# Nanobody variants at a helix, loop and sheet surface of HybE

A surface that mixes hydrophobic side chains, charged groups and exposed backbone poses a difficult chemical problem. A binder must cover the nonpolar patches while compensating the polar groups for the water they lose. The site examined here was such a surface on HybE, a [NiFe]-hydrogenase assembly chaperone from Burkholderiales, and the binder was a 115-residue nanobody. All structures and effects on binding described here were computed, and none was measured.

Target sequence: MSQAQAVADRVQALEQRFAAIERERMAGLPFLHPGLRVQAIGVAPLAAEPAVLTGILLTPWFMNLVRLPLRPLDALAGLASGWAGVGLRVSRRIGQQPLDMLGGVEPGLGVFESASLFSPMGEFVDQAAAVAAALEVLHQLHRPTPAPTAPLPTPAAPSRRGFLMGRSAGVAR

Starting nanobody: QLQLVESGGGLVQAGGSMRLSCAASRNIVDYLMGWHRQAPGKQRELVAKIYKGYTLYADSVKGRFTISRDNTKNTVYLQMNSLKVEDTAVYYCAATHMESAAEYWGQGTQVTVSS

In silico complex, binder last:
Amino acid sequence: MSQAQAVADRVQALEQRFAAIERERMAGLPFLHPGLRVQAIGVAPLAAEPAVLTGILLTPWFMNLVRLPLRPLDALAGLASGWAGVGLRVSRRIGQQPLDMLGGVEPGLGVFESASLFSPMGEFVDQAAAVAAALEVLHQLHRPTPAPTAPLPTPAAPSRRGFLMGRSAGVAR
Amino acid sequence: QLQLVESGGGLVQAGGSMRLSCAASRNIVDYLMGWHRQAPGKQRELVAKIYKGYTLYADSVKGRFTISRDNTKNTVYLQMNSLKVEDTAVYYCAATHMESAAEYWGQGTQVTVSS
Repeated sequence: MSQAQAVADRVQALEQRFAAIERERMAGLPFLHPGLRVQAIGVAPLAAEPAVLTGILLTPWFMNLVRLPLRPLDALAGLASGWAGVGLRVSRRIGQQPLDMLGGVEPGLGVFESASLFSPMGEFVDQAAAVAAALEVLHQLHRPTPAPTAPLPTPAAPSRRGFLMGRSAGVAR
Repeated sequence: QLQLVESGGGLVQAGGSMRLSCAASRNIVDYLMGWHRQAPGKQRELVAKIYKGYTLYADSVKGRFTISRDNTKNTVYLQMNSLKVEDTAVYYCAATHMESAAEYWGQGTQVTVSS
């Protein structure tokens, strides 16, 4: 199987699993956005990690950054390969941004990690608006960090930044 | 991981009331919490769900059962009034994490409604 076909199959599995979660776990809840559907946006390997897919998962109840292995791993294999345990957080660098990602596992999909961008989805009038926001987030994450233009004695360590886009309210510690 | 422990079940006469509790091992603010039940020989069915101020009830329990949550105690409740023999079942607490969709289940508590 080509890598392009493997990527396409993984994206389809991700979308199908979360469409099933909508039907099985979320159906009937009033906060589901009726104009949105499950869609993976820009879920693809990054050059530094060709065995890992990164992108955005858009659903009627959230928009998340997602990170998942190209080949499915169950929870034990995921832990052995360095994926976050279910319900545990891990710091990942997506582009130049350090993000706290939450480990998950789903039947047929295996392990994945996610970070919340929007929850709930009420600020988006329709699918096209949500997709446009997702594309803008991906553009910001893939934007090259400007190289220093002067000789600097500073260490090469990247600065840490919180995500700048709006997000659903979470309970702080 | 999230652990859920149900309590409050037992024997009650038809027409009576009972309150179930579900204690969570950590903060539940970001979880869709719910109650399901399974009668002998039947499939597990949804009873009620709650997320923040949103609730959902099965038609068979509307007006009789109330789901609520106390985030400061990490606890979800099911107040069951006007109980009927057909409400006899094992009641399970369930949680779905709203960010990852991870699902967790309790071990269940028996509710028996006698006529």

Residues were numbered sequentially along each chain, without an antibody numbering scheme. In the starting model, the nanobody's first two binding loops, CDR1 and CDR2, met the target from Arg25 to Phe31, where a helix gives way to a loop. CDR3 reached across the helix to strands bearing target Asn64, Arg89, Leu102 and Ser116. A script chose the mutations, and each candidate was made from and compared with the best design so far, called the baseline.

## CDR3 at the target strands

The first candidate carried p.Glu99Gln. Binder Glu99 formed a salt bridge with target Arg89, lay against Leu102 and Ser116, and hydrogen-bonded to the Ser116 backbone, while its own backbone bonded to target Asn64. The candidate ranked far higher and became the baseline.

Gln99 kept the Asn64 bond and the packing, but exchanged the salt bridge and the Ser116 bond for hydrogen bonds to the side chain and backbone of target Ser114. An amide can both donate and accept hydrogen bonds, and it costs less to remove from water than a carboxylate. These advantages probably outweighed the lost charge pair.

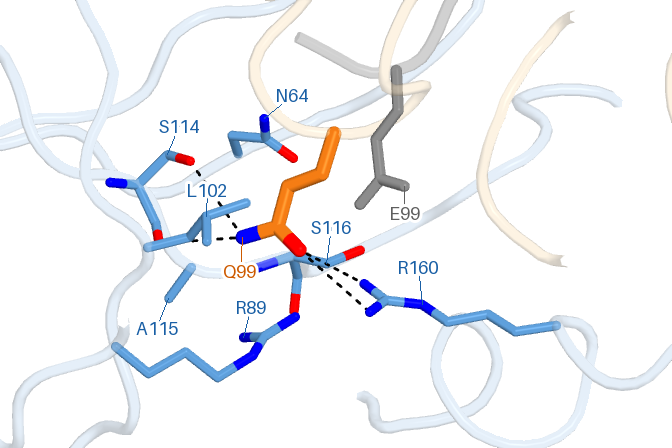
The p.Glu99Gln site, with the old side chain in gray, the new one in orange and target residues including Asn64, Arg89, Ser114 and Ser116 in blue. Here and below, any dashes link polar atoms that lie close in one sampled model; the description keeps to bonds found in a majority of the models.

## CDR2 at the target loop

The mutation p.Tyr54Leu put a branched aliphatic side chain in place of a ring that rested against target Pro30 and Phe31. It was predicted to be severely damaging. No reliable bound arrangement emerged, so the contacts of leucine could not be assessed. Tyrosine may have fitted the two target rings in a way that leucine could not.

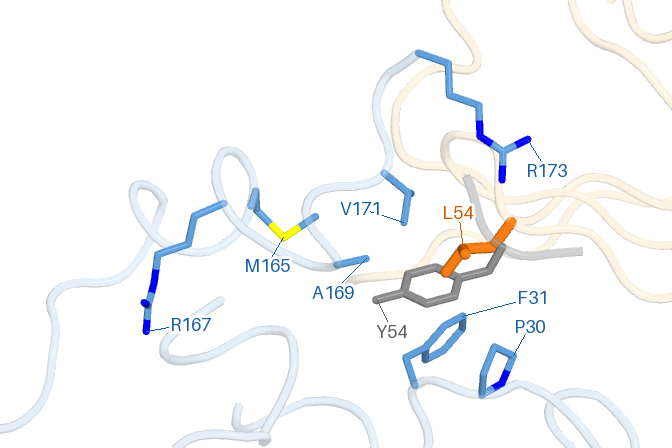
The p.Tyr54Leu site, with target residues including Pro30 and Phe31.

With p.Tyr54Gly, the side chain facing target Pro30 and Phe31 was removed altogether. This candidate was far inferior by the score. Its placement on the target was also uncertain, and the loss of the tyrosine's packing was a plausible cause.

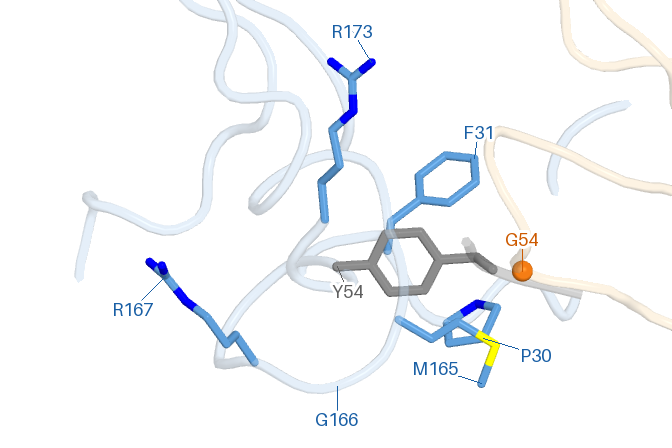
A close view of p.Tyr54Gly, with Pro30 and Phe31 among the target residues drawn.

The neighboring mutation p.Gly53Thr added a side chain at a position that had no persistent contact with the target. The candidate outperformed the baseline in silico, and Thr53 was carried forward with Gln99. Threonine made no lasting contact either, so the contacts did not explain the gain. One possibility was that replacing a flexible glycine steadied CDR2.

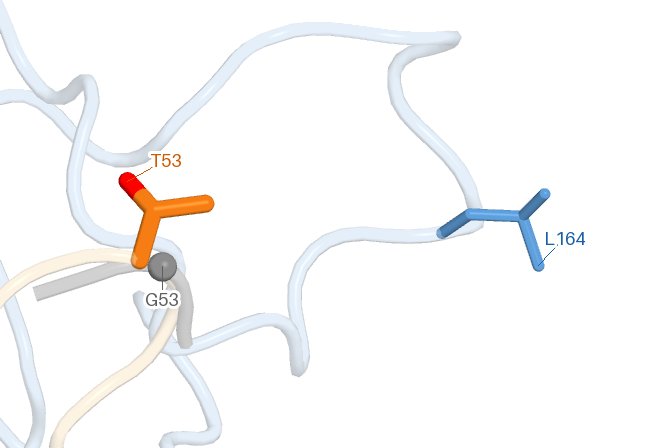
The p.Gly53Thr site, shown with target Leu164.

## Strand contacts and the Phe31 patch

In CDR3, p.Gln99Leu replaced the amide that bonded to target Ser114 and lay against Leu102 and Ser116. The candidate ranked far below the baseline. The modelling did not settle on a dependable complex. Leucine has no side-chain donor or acceptor, which probably made it a poor partner for the polar groups of this strand.

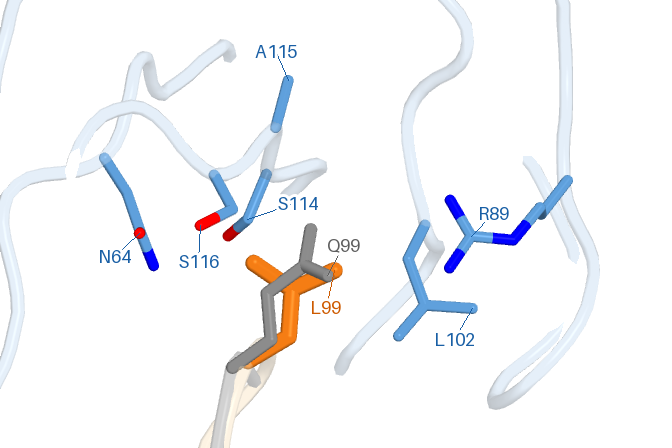
The p.Gln99Leu site among target Asn64, Arg89, Leu102, Ser114 and Ser116.

The mutation p.Tyr54Leu was then applied with Thr53 in place, removing the ring that met target Pro30 and Phe31. It underperformed in silico by a wide margin and again gave no trustworthy pose. The neighboring threonine had apparently not made leucine an adequate substitute.

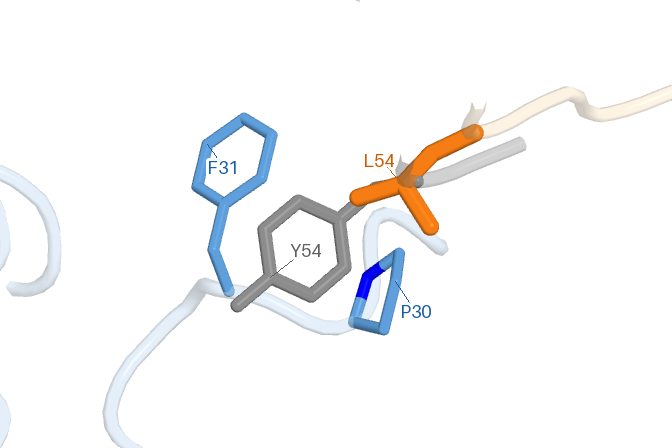
The p.Tyr54Leu site beside target Pro30 and Phe31.

On the same baseline, p.Tyr54Gly stripped away the side chain covering target Pro30 and Phe31. The result was inferior by the score. This time a pose was obtained, in which Gly54 only grazed Pro30 and no longer reached Phe31. That lost coverage likely contributed to the decline.

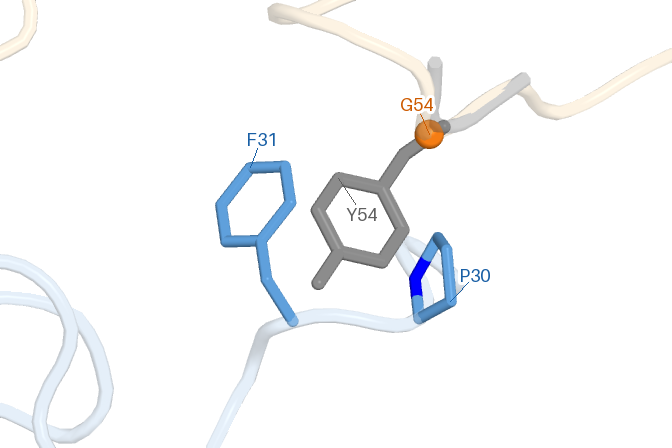
Target Pro30 and Phe31 at the site of p.Tyr54Gly.

Binder Tyr51 also leaned on target Phe31, and p.Tyr51Phe removed only its hydroxyl group. The mutation was predicted to be damaging. Phe51 still met Phe31, but in CDR3, Gln99 lost its packing against target Ser116. The hydroxyl may therefore have influenced how the nanobody sat as a whole, although it had shown no hydrogen bond to the target.

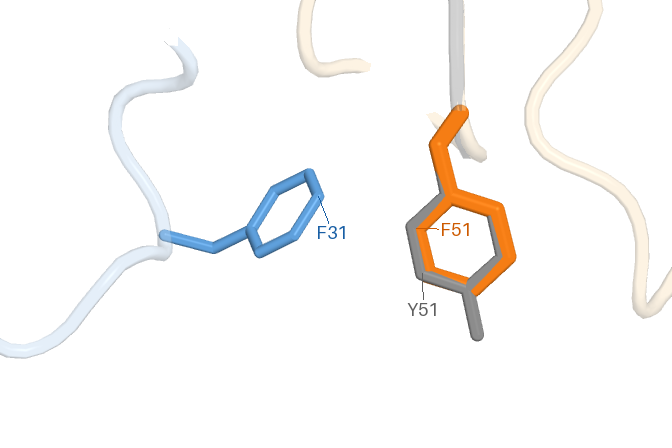
The p.Tyr51Phe site with target Phe31, the previous binder superimposed on the new pose.

## The target loop and the neighboring strands

The mutation p.Leu56Val shortened a CDR2 side chain that lay against target Gly28 and Leu29. This candidate ranked lower. Val56 retained both contacts, and others appeared: binder Lys49 bonded to the backbone of target Ala27, binder Thr96 met target Arg25, and binder Ser100 settled against target Leu102. These additions did not account for the decline. Valine, which branches closer to the backbone, may have fitted the loop less closely than leucine.

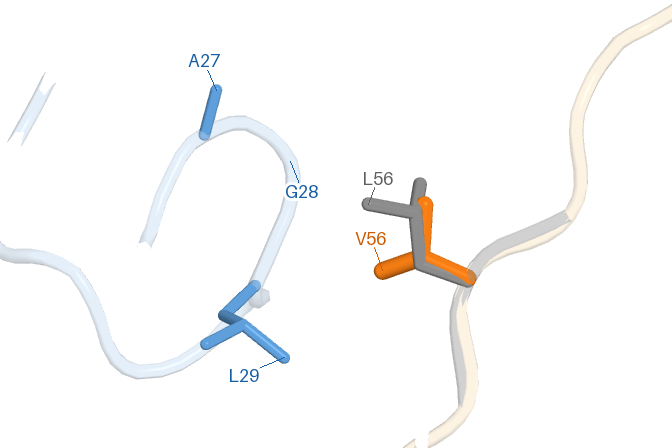
The p.Leu56Val site with target Ala27, Gly28 and Leu29, the previous binder overlaid on the new pose.

In p.Tyr54Met, a flexible thioether chain replaced the ring adjoining target Pro30 and Phe31. The candidate was markedly inferior by the score. Met54 reached both residues, although binder Leu32 lost contact with target Met26. Touching the same partners was apparently insufficient, perhaps because methionine lacked the shape and polar tip of tyrosine.

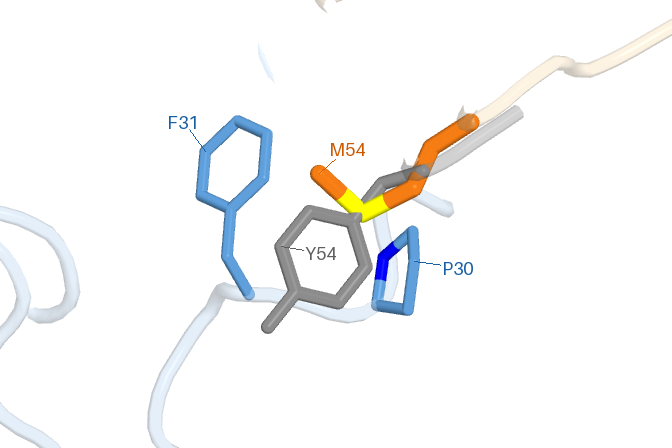
A close view of p.Tyr54Met with target Pro30 and Phe31.

The mutation p.Gln99Met exchanged the hydrogen-bonding partner of target Ser114 for a nonpolar chain of similar length. It was predicted to be strongly damaging. Met99 preserved the backbone bond to target Asn64 and the contact with Ser116, but lost the Ser114 bonds and the packing against Leu102. Binder Leu32 also parted from target Met26. The result suggested that suitable length could not make up for a missing amide.

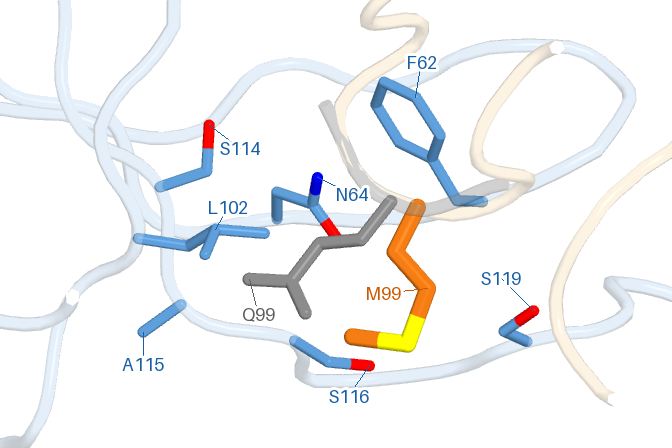
The p.Gln99Met site, with target residues including Asn64, Leu102, Ser114 and Ser116.

With p.Leu56Asn, a small polar residue took the place of the leucine touching target Gly28 and Leu29. The candidate ranked much lower. Asn56 stayed against Gly28 and hydrogen-bonded to its backbone, but no longer contacted Leu29. Binder Lys49, Thr96 and Ser100 gained the same contacts as in the valine candidate. The new hydrogen bonds probably failed to repay the loss of a hydrophobic fit against Leu29.

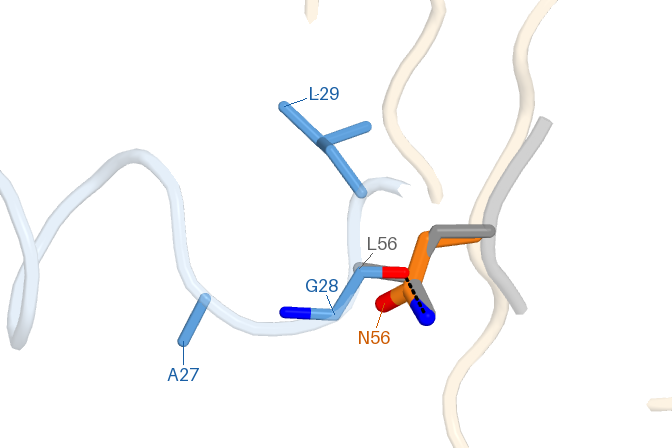
The p.Leu56Asn site alongside target Ala27, Gly28 and Leu29.

The mutation p.Tyr54Phe retained the ring that faced target Pro30 and Phe31 and removed its hydroxyl. In silico, it underperformed heavily. Phe54 touched the same residues, so the contacts left the result unexplained. The hydroxyl appeared to matter, but no simple packing argument covered this position, since glycine had incurred a smaller penalty on the same baseline.

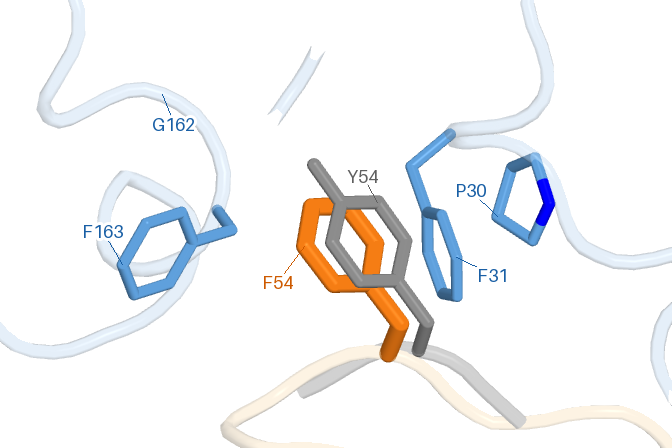
The p.Tyr54Phe site with target Pro30, Phe31, Gly162 and Phe163.

## CDR1 and CDR2 at the junction of helix and loop

In CDR1, p.Leu32Asn placed an amide where leucine had nestled against target Met26 and Leu29. A large drop in rank followed, and the nanobody could not be placed with confidence. Because asparagine is branched much like leucine, its polarity beside two hydrophobic target side chains was the likelier cause.

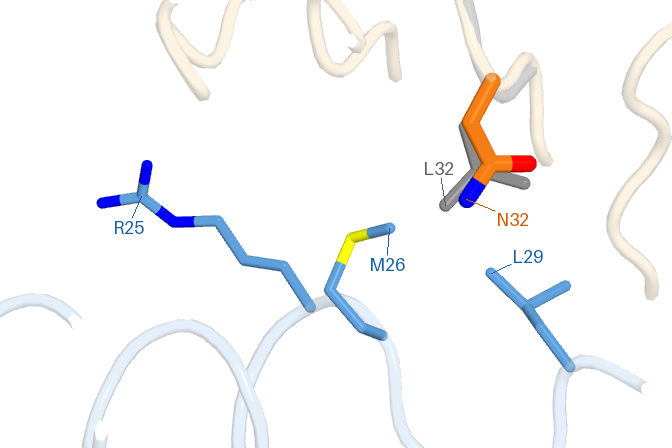
The p.Leu32Asn site with target Arg25, Met26 and Leu29.

The mutation p.Leu56Tyr introduced a larger, aromatic side chain at the contact with target Gly28 and Leu29. This candidate was far inferior by the score. Tyr56 touched Gly28 but not Leu29. Elsewhere, binder Gln99 lost its packing against target Ser116, while the framework residue Gln1 gained a bond to the backbone of target Val86. Together with the valine and asparagine results, this suggested that the loop favored both the shape and the nonpolar character of leucine.

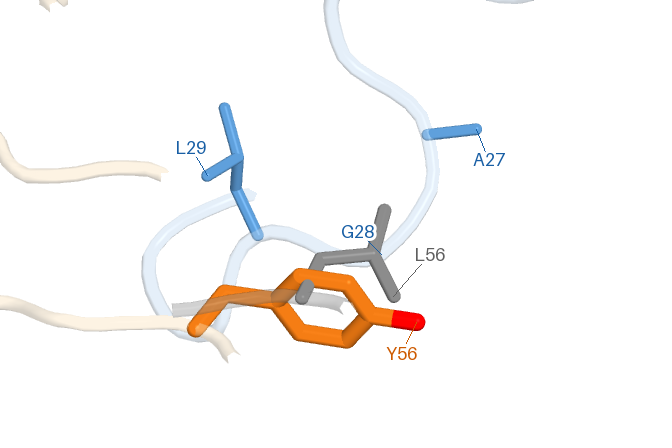
Target Ala27, Gly28 and Leu29 at the site of p.Leu56Tyr.

## CDR3 and CDR1 across the sheet and helix

The mutation p.Ser100Asn enlarged a CDR3 residue that, in the baseline, only brushed target Phe18, Leu102, Glu106, Phe112 and Ser114. It was predicted to be advantageous, and Asn100 joined Thr53 and Gln99 in the baseline.

Asn100 lay against target Leu102, Gly104 and Phe112 and hydrogen-bonded to the backbone of Gly103. Glycines leave the main chain of a strand accessible, and asparagine probably had the reach to use that opening where serine had fallen short.

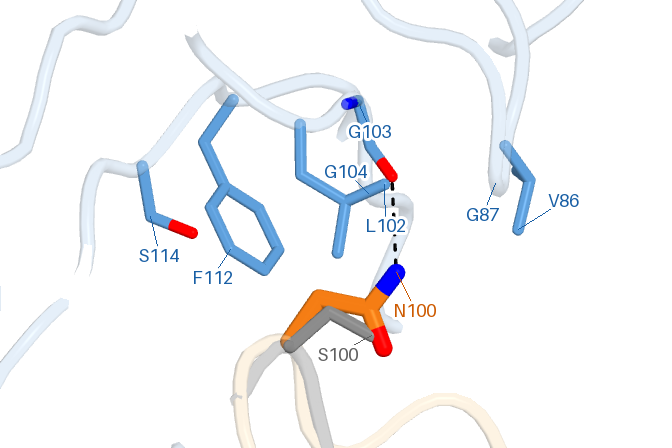
The p.Ser100Asn site, with target residues including Leu102, Gly103, Gly104 and Phe112.

In p.Leu32Val, the CDR1 side chain touching target Met26 and Leu29 became shorter while remaining nonpolar. The candidate was superior by the score and became the baseline.

Val32 kept only the Leu29 contact, but binder Thr96 now rested against target Arg25, and the backbone of binder Met98 bonded to target Trp61. The smaller residue may have allowed CDR3 to settle more closely. Given the asparagine result, position 32 appeared to accept a loss of bulk provided that it stayed hydrophobic.

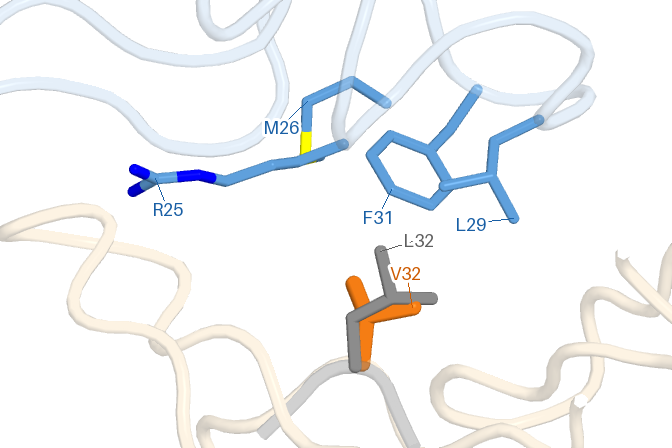
The p.Leu32Val site with target Arg25, Met26, Leu29 and Phe31.

The mutation p.Gln99Asn removed one methylene from the side chain that bonded to target Ser114 and contacted Leu102 and Ser116. The candidate ranked lower and was not retained. Asn99 kept the backbone bond to target Asn64 and added a side-chain bond to it, but lost the contacts with Ser114, Leu102 and Ser116. The shorter side chain probably could not carry its amide as far as Ser114.

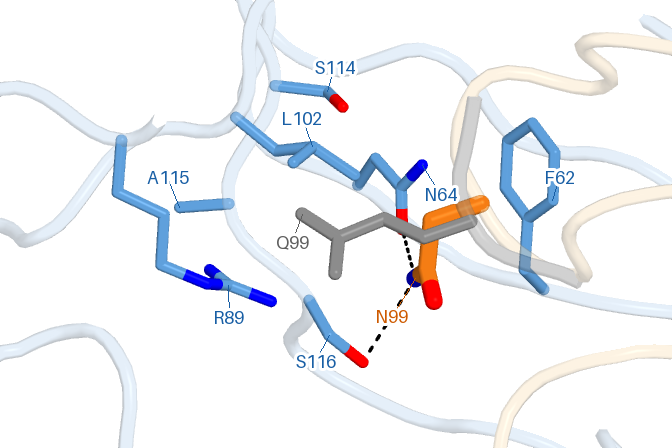
The p.Gln99Asn site, with Asn64, Leu102, Ser114 and Ser116 among the target residues drawn.

## The whole interface

The best design was p.Leu32Val/p.Gly53Thr/p.Glu99Gln/p.Ser100Asn. It ranked far above the starting nanobody, and its interface was predicted with confidence.

Final nanobody: QLQLVESGGGLVQAGGSMRLSCAASRNIVDYVMGWHRQAPGKQRELVAKIYKTYTLYADSVKGRFTISRDNTKNTVYLQMNSLKVEDTAVYYCAATHMQNAAEYWGQGTQVTVSS

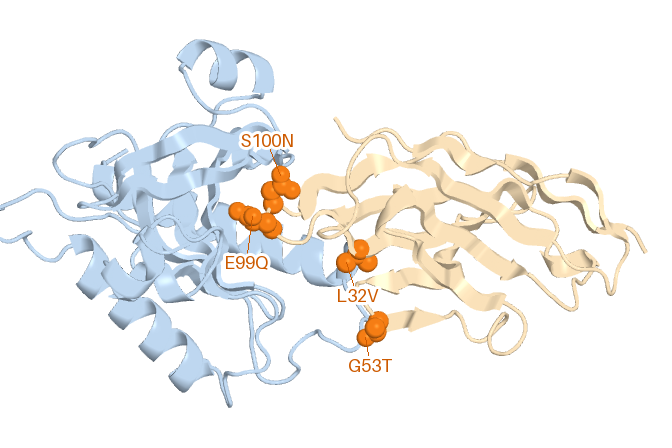
The whole final complex, with the target in pale blue, the nanobody in pale orange and the side chains that differ from the start as orange spheres.

At the target strands, the predictions favored neutral amides of the appropriate length: binder Gln99 to reach target Ser114, and binder Asn100 to reach the Gly103 backbone. Along the target loop, they favored a small hydrophobic residue, valine, at binder position 32, leucine at 56 against Gly28 and Leu29, and tyrosines at 51 and 54 around Phe31. Threonine was preferred to glycine at binder position 53 despite making no steady contact.

Other binder residues contributed to the modelled interface but were never varied, so their preferences remained unknown. Met98 lay against target Phe31 and Trp61, and Ala101 against target Ile21. Binder Lys49, Thr96, Ala101 and Glu103 all engaged target Arg25, with Glu103 forming a salt bridge.

The predictions disfavored an acidic, nonpolar or shorter side chain at binder position 99, asparagine at 32 or 56, a smaller or bulkier replacement for Leu56, and removal of the hydroxyl from Tyr51 or Tyr54. Overall, they favored side chains matched to their partners in reach, shape and polarity over those that merely supplied a salt bridge or additional contacts.